Researcher: The target is an ACT domain-containing protein from a Candidatus Bathyarchaeota archaeon.

Target sequence: MDSKGRIVLPHTLREALGLTEGMNILIVADLDLREVKLIPFKAKMAEFILTFSDEPGALAKTASLLAEYGVNLLSSHSVTLEVGARAEWYALGDLSRCKYTVEELEKELRRSRLVDRVEIRQIKET

Starting antibody Fv, numbered sequentially along each chain: VH: QVQLVQSGAEVKKPGASVKVSCKASGYNSDYPLFHWVRQAPGQGLEWMGEIDINSSYINYNEKFNTRVTMTRDTSTSTVYMELSSLRSEDTAVYYCVLDLYNDYEPVMEYWGQGTTVTVSS VL: DIQLTQSPSFLSASVGDRVTITCSASTSLLVLEWYQQKPGKAPKLLIYTVSKLASGVPSRFSGSGSGTEFTLTISSLQPEDFATYYCHQSQGLTWTFGQGTKLEIK

A model of the two together, with the target as the first chain:
Amino acid sequence: MDSKGRIVLPHTLREALGLTEGMNILIVADLDLREVKLIPFKAKMAEFILTFSDEPGALAKTASLLAEYGVNLLSSHSVTLEVGARAEWYALGDLSRCKYTVEELEKELRRSRLVDRVEIRQIKET
Amino acid sequence: QVQLVQSGAEVKKPGASVKVSCKASGYNSDYPLFHWVRQAPGQGLEWMGEIDINSSYINYNEKFNTRVTMTRDTSTSTVYMELSSLRSEDTAVYYCVLDLYNDYEPVMEYWGQGTTVTVSS
Amino acid sequence: DIQLTQSPSFLSASVGDRVTITCSASTSLLVLEWYQQKPGKAPKLLIYTVSKLASGVPSRFSGSGSGTEFTLTISSLQPEDFATYYCHQSQGLTWTFGQGTKLEIK
Repeated sequence: MDSKGRIVLPHTLREALGLTEGMNILIVADLDLREVKLIPFKAKMAEFILTFSDEPGALAKTASLLAEYGVNLLSSHSVTLEVGARAEWYALGDLSRCKYTVEELEKELRRSRLVDRVEIRQIKET
Repeated sequence: QVQLVQSGAEVKKPGASVKVSCKASGYNSDYPLFHWVRQAPGQGLEWMGEIDINSSYINYNEKFNTRVTMTRDTSTSTVYMELSSLRSEDTAVYYCVLDLYNDYEPVMEYWGQGTTVTVSS
Repeated sequence: DIQLTQSPSFLSASVGDRVTITCSASTSLLVLEWYQQKPGKAPKLLIYTVSKLASGVPSRFSGSGSGTEFTLTISSLQPEDFATYYCHQSQGLTWTFGQGTKLEIK
């Protein structure tokens, strides 16, 4: 990292990920893991924070429902915040092809009974 | 105990309007969602729309979108469905349905007793 | 809108019979509900998420299916099971119901 806090992404990595000059990049930091994700910014993006029911396949079924609604999941990970607590699932979704609002998506996920908790946060450019 | 009490039966002429109320009591929920469902005599169930009593969210079935209006009074836990330009085929029982969602709990669903609306010339 | 078509529309059966009702959807569904309705009463939820029994529903009721084809089964019909049965979906923003299957005593 240089004196201005900049890093260079190698050419081979840019090619593999389809990163081009002038592309808007969303920077997502996880301070606990000390990680930074660089994600091409999309005009309509949202963070999904879900806790699944104990039913086997609830995650896969929920991901399939989101795909049916036009949500393209770009990343996901699971975090257990407390011993004995259910893991939270975090996903970043591209809503460019989704014709439903964030509120509509939340209500549909609650109605499905596949999730025990759902929160969807729209990501906006600052 | 959760209770849904709907307004009484109505007799209307074609071209009139009807407004049905549904008062909910005895519930505690982070995300209550009301629905209206009707059933014509000898026929199946038809969903009319949904309304969130705690927000401005409303979603109408397109079939009724020009004739149905749903409103709410959060202070009395009451939702309303108004159907305008009534026709004889609008003769039905109108149900309110309440879905209660709380984090980490199963969804609970309750149906009102139904309100009979008769449209006759 | 997602169209649901039930078969049969009308079914006559005797106490103790095994009864099967099918629901066909116009598009693939991941979740589907079954309701029971007795005359003069509001519908009652029987099955959710294709195959899960609602609270207080007897184990003689079961649901199955995937894709566009779904089935409600009553393994040994009881006198209180004579009713109309509806399949239902909420996967689209518009709820839709099947046209119903009336189950009558033979």

Modeller: Every structure and outcome here comes from computation, not from an assay.

Researcher: Could VL G92H strengthen binding to the target?

Modeller: Yes, it is predicted to, and this variant becomes the baseline. In CDR-L3, VL Gly92 only grazes the target's Glu108, whereas histidine lightly reaches target Glu68, Tyr100 and Arg111 too. VL Leu93 gains a backbone hydrogen bond to target Glu108, though VH Tyr101 loses its bonds to the target's backbone. Filling space that glycine leaves empty may be what helps.

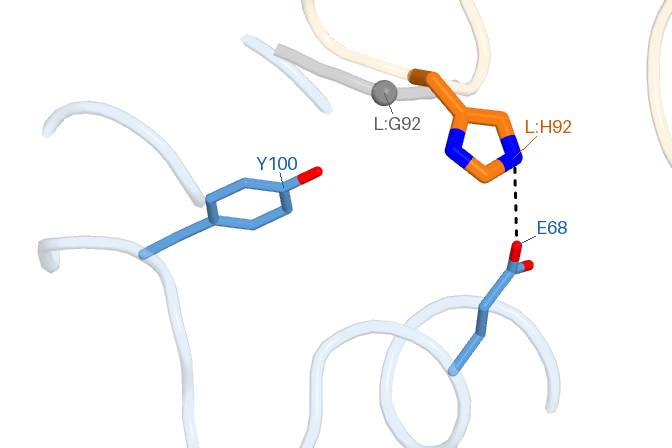
VL G92H near target Glu68 and Tyr100, with the old side chain gray, the new one orange and target residues blue. These views use one predicted model apiece and draw its polar contacts as dashes; the text counts only contacts that most of the models share.

Researcher: True or false: VH D52N/VH Y57F/VL S90N would cost the binder some binding.

Modeller: True, predicted binding falls sharply, with no reliable placement on the target. In the baseline's CDR-H2, VH Asp52 forms a salt bridge with target Lys107, and VH Tyr57 rests against target Glu103, Glu104 and Lys107. VL Ser90 touches target Arg111. The edits remove a charge and a hydroxyl and enlarge the serine, but their effects cannot be separated.

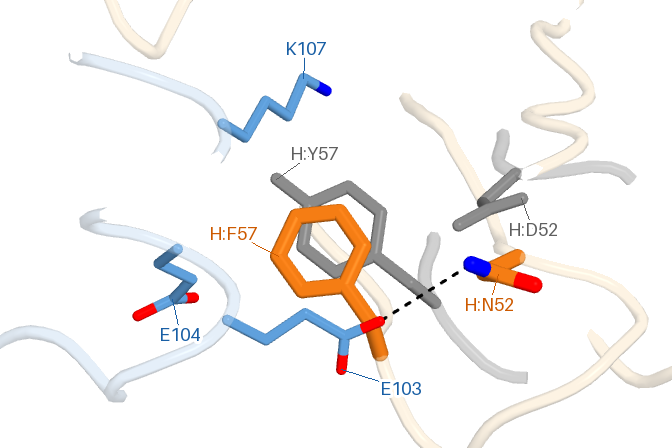
VH D52N and VH Y57F beside target Glu103, Glu104 and Lys107.

Researcher: How does VH Y104G change affinity?

Modeller: It probably lowers it. VH Tyr104, in CDR-H3, lies against target Thr51, Arg86 and Arg117 and pairs backbone to backbone with target Asp116. The variant's position is uncertain, but glycine removes the ring and probably loosens the loop.

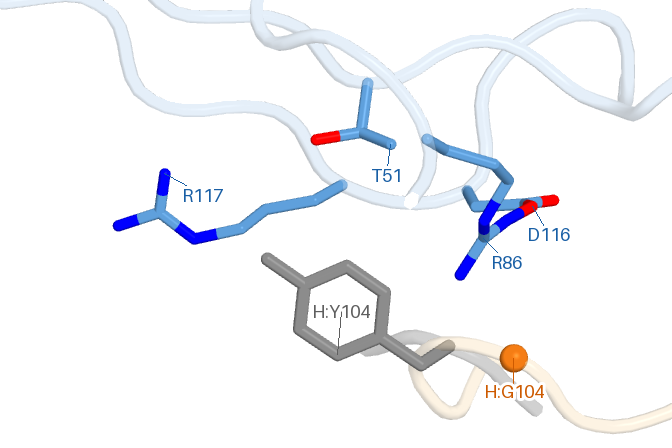
VH Y104G with target Thr51, Arg86, Asp116 and Arg117.

Researcher: Could VL S90W boost binding?

Modeller: Yes, it likely does, and it is carried forward. Serine meets only target Arg111, while tryptophan spans target Leu65, Glu108, Arg111 and Ser112. Its broad ring plausibly suits both the leucine and the hydrocarbon stems of the charged residues. VH Tyr101 also regains its hydrogen bonds to the target's backbone, and VL Glu33 gains a salt bridge with target Arg113.

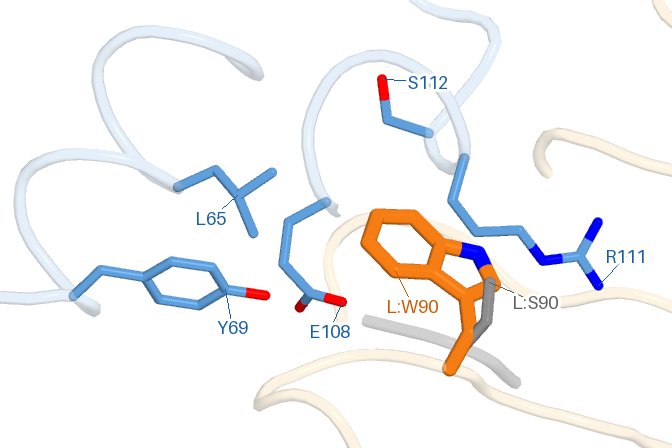
VL S90W among target Leu65, Tyr69, Glu108, Arg111 and Ser112.

Researcher: True or false: VL W90I would weaken binding.

Modeller: True, a large loss is predicted, and no dependable complex emerges. Isoleucine is hydrophobic too, but it is short and branched, and probably cannot cover the target surface from Leu65 to Ser112 as tryptophan does.

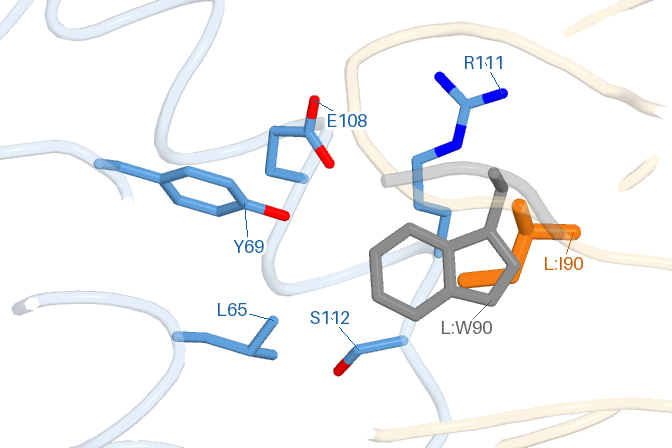
VL W90I with target Leu65, Tyr69, Glu108, Arg111 and Ser112.

Researcher: What does VH Y31F do to affinity?

Modeller: It probably lowers it. Either ring at this CDR-H1 position leans on target Arg110, so the local contact doesn't explain the drop. The differences appear in CDR-H3, where VH Tyr101 gains contacts but VH Tyr104 loses target Thr51 and its backbone bond with target Asp116. The missing hydroxyl may shift how the loops sit.

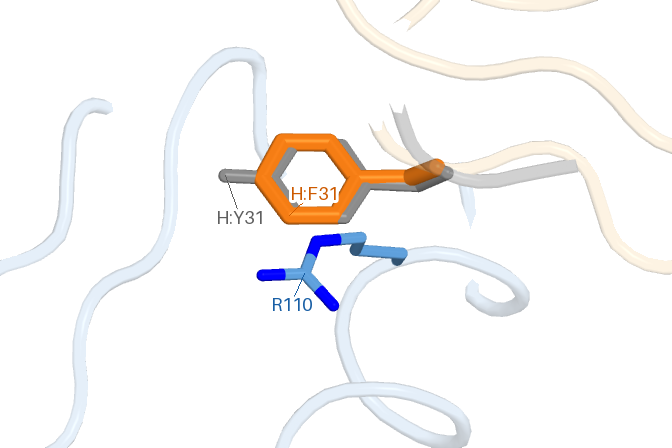
VH Y31F next to target Arg110.

Researcher: Could VL L30V improve binding?

Modeller: No, predicted binding stays about level, so the baseline keeps leucine. Both residues in CDR-L1 contact target Ser64 and Leu65. Valine adds target Lys61, while VL His92 loses target Glu68. This spot seems to accept either aliphatic side chain.

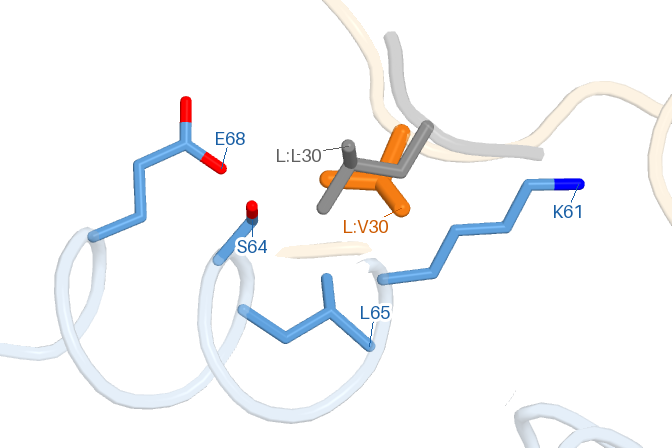
VL L30V by target Lys61, Ser64, Leu65 and Glu68.

Researcher: True or false: VH E105Q would cost some binding.

Modeller: False; it gains in the prediction and becomes the baseline. Neither glutamate nor glutamine at this CDR-H3 position keeps a steady hold on the target. The one new contact is a hydrogen bond from VL Gln91 to target Glu68, so any benefit of removing the charge seems indirect.

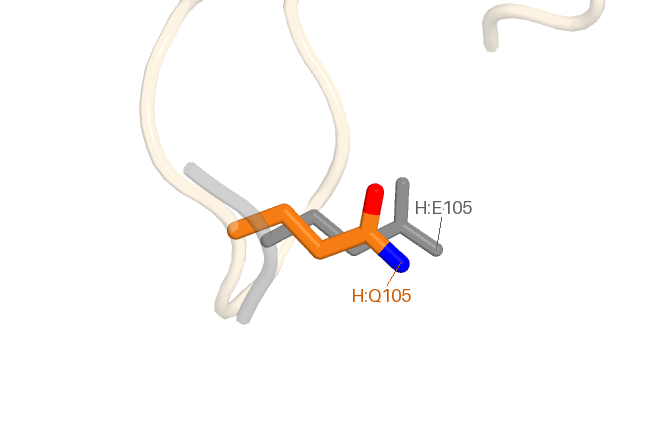
VH E105Q, with no target residue close enough to be drawn.

Researcher: How does VL W90I change affinity on this new baseline?

Modeller: It probably lowers it a great deal, as before. This time the contacts are visible: isoleucine keeps target Arg111 and Ser112 and adds a backbone hydrogen bond to that arginine, but gives up target Leu65 and Glu108. A new salt bridge from VH Glu109 to target Arg113 doesn't compensate, which suggests that the ring's reach matters.

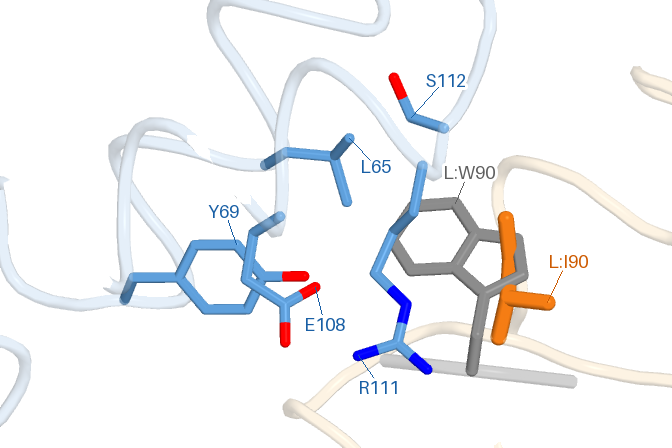
VL W90I amid target Leu65, Tyr69, Glu108, Arg111 and Ser112.

Researcher: Could VH Y101R tighten binding?

Modeller: No, it likely weakens it severely, leaving no trustworthy binding arrangement. VH Tyr101, in CDR-H3, nestles against target Arg110 and Arg111. An aromatic ring can stack with arginines, whereas another positive charge would be expected to repel them.

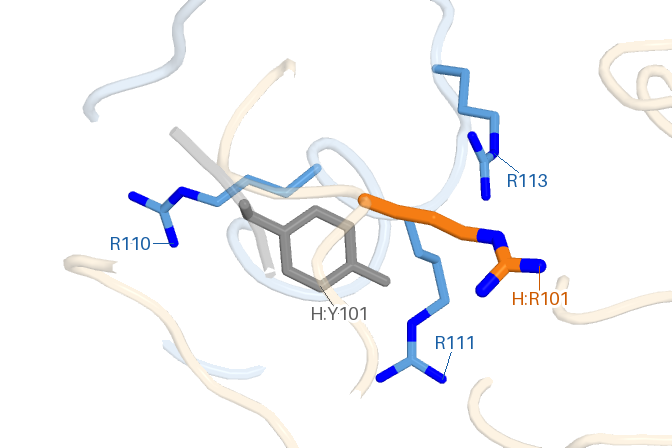
VH Y101R laid onto the earlier design's pose, near target Arg110, Arg111 and Arg113.

Researcher: True or false: VH D52I/VL V50I/VL H92N would reduce binding.

Modeller: False; predicted binding improves, and all three edits join the baseline. VH Ile52 gives up the salt bridge and merely brushes target Lys107, but it also removes a negative charge near target Glu103. VH Leu33 and VH Glu50 now press against that lysine, and VH Tyr31 hydrogen-bonds to target Arg110.

In CDR-L2, VL Ile50 just reaches target Lys61, where valine had no steady contact. VL Asn92 keeps the backbone hydrogen bonds that histidine has by now formed with target Tyr69 and Glu108, but drops its packing and its bond to target Tyr100. No single edit can take the credit.

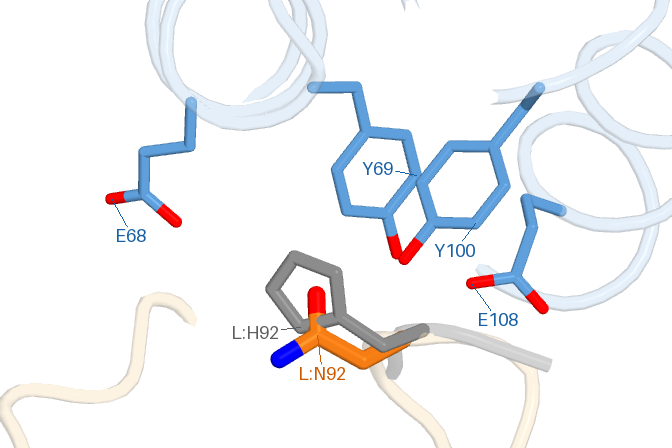
VL H92N with target Glu68, Tyr69, Tyr100 and Glu108.

Researcher: How does VH N102H affect affinity?

Modeller: It probably lowers it steeply, and the variant cannot be placed with confidence. VH Asn102 only skims target Asp116, too little to explain the loss. A bulkier ring might disturb the shape of CDR-H3.

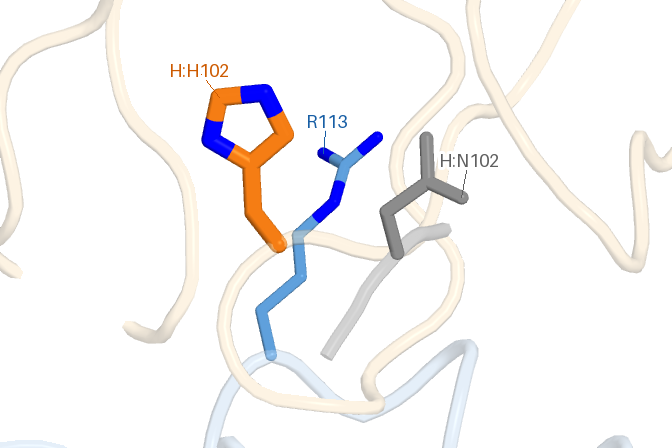
VH N102H laid onto the earlier design's pose, near target Arg113.

Researcher: Could VH Y101W/VH D103A/VL K52Y boost binding?

Modeller: No, a large drop is predicted, with no settled complex. In the baseline, VH Tyr101 lies on target Arg110 and hydrogen-bonds to the backbone of target Asp116 and Arg117. VH Asp103 forms a salt bridge with target Arg117, and VL Lys52 forms one with target Asp54. The edits remove the tyrosine hydroxyl and both charge pairs at once, so the blame cannot be assigned.

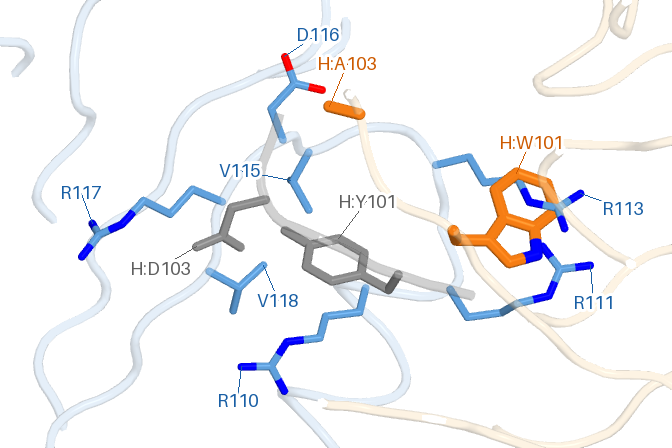
VH Y101W and VH D103A laid onto the earlier design's pose, near target Arg110, Arg111, Arg113 and Val115 through Val118.

Researcher: True or false: VL N92S would cost some binding.

Modeller: True, much of it is lost in the prediction. Asparagine's backbone bonds to target Tyr69 and Glu108 disappear, and serine has no lasting contact. VL Gln91 picks up a bond to target Tyr69, but VL Leu93 loses its own to target Glu108. Since these are backbone bonds, the side chain may act by positioning the loop.

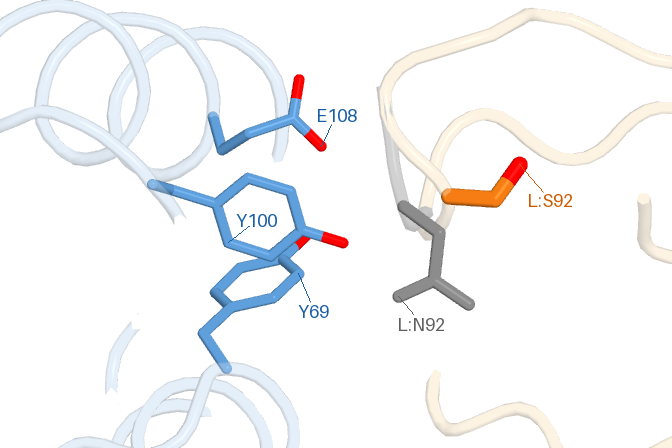
VL N92S by target Tyr69, Tyr100 and Glu108.

Researcher: How does VH Y104L/VL V31L/VL N92S change affinity?

Modeller: It probably lowers it. VH Leu104 retains none of tyrosine's contacts with target Thr51, Asp116 and Arg117, including the hydrogen bonds. VL Leu31 sits against target Leu114, which valine only grazes. Here VL Ser92 does keep both backbone bonds, so serine need not break them. The lost tyrosine is a plausible cause, as with glycine there, but the serine may contribute too.

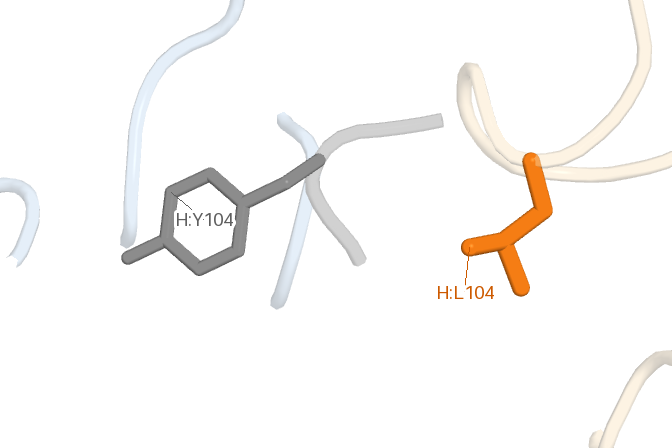
VH Y104L, with the old binder laid onto the new pose and no target residue close enough to be drawn.

Researcher: Could VL W90G strengthen binding?

Modeller: No, it likely reduces it greatly. Of tryptophan's contacts, glycine keeps only a faint touch on target Glu108. Salt bridges from VH Asp99 to target Arg113 and from VL Glu33 to target Arg111 also vanish, suggesting that the ring steadies the surrounding interface.

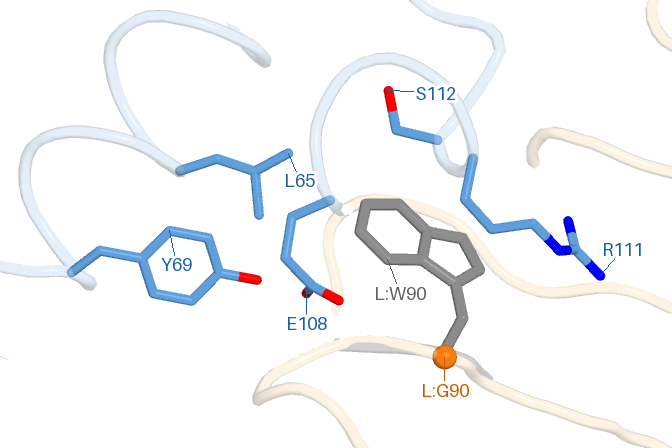
VL W90G with target Leu65, Tyr69, Glu108, Arg111 and Ser112.

Researcher: Which design comes out best overall?

Modeller: The one carrying VH D52I/VH E105Q/VL V50I/VL S90W/VL G92N. It is predicted to bind far better than the start, with moderate confidence in its interface.

Its sequence: VH: QVQLVQSGAEVKKPGASVKVSCKASGYNSDYPLFHWVRQAPGQGLEWMGEIIINSSYINYNEKFNTRVTMTRDTSTSTVYMELSSLRSEDTAVYYCVLDLYNDYQPVMEYWGQGTTVTVSS VL: DIQLTQSPSFLSASVGDRVTITCSASTSLLVLEWYQQKPGKAPKLLIYTISKLASGVPSRFSGSGSGTEFTLTISSLQPEDFATYYCHQWQNLTWTFGQGTKLEIK

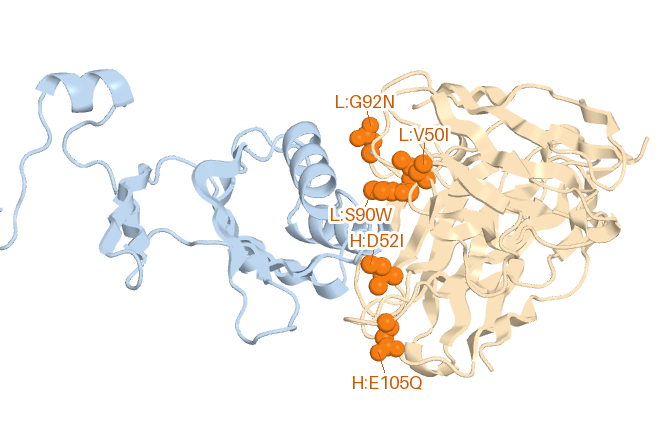
The whole final complex, with the target pale blue, the binder pale orange and side chains that differ from the start as orange spheres.

Researcher: What does this target want from a binder?

Modeller: The predictions favor aromatic rings and acidic partners along the target's arginine-rich stretch from Arg110 to Arg117. The best-supported anchor is tryptophan at VL 90, covering target Leu65, Glu108, Arg111 and Ser112. Tyrosines are favored at VH 31 and VH 101 against target Arg110, and at VH 104 against target Thr51, Asp116 and Arg117.

Around them, VH Asp99, VH Asp103, VH Glu109 and VL Glu33 pair with target arginines, and VL Lys52 with target Asp54, though none is tested alone. VL 92 does well with histidine or asparagine, bonding through its backbone to target Tyr69 and Glu108. VL 30 accepts leucine or valine, VH 105 prefers glutamine to glutamate, and VH 52 can do without its charge, at least alongside the accompanying edits.

The predictions argue against shrinking VL Trp90 or VH Tyr104, removing the hydroxyl of VH Tyr31, and placing arginine at VH 101, histidine at VH 102 or serine at VL 92.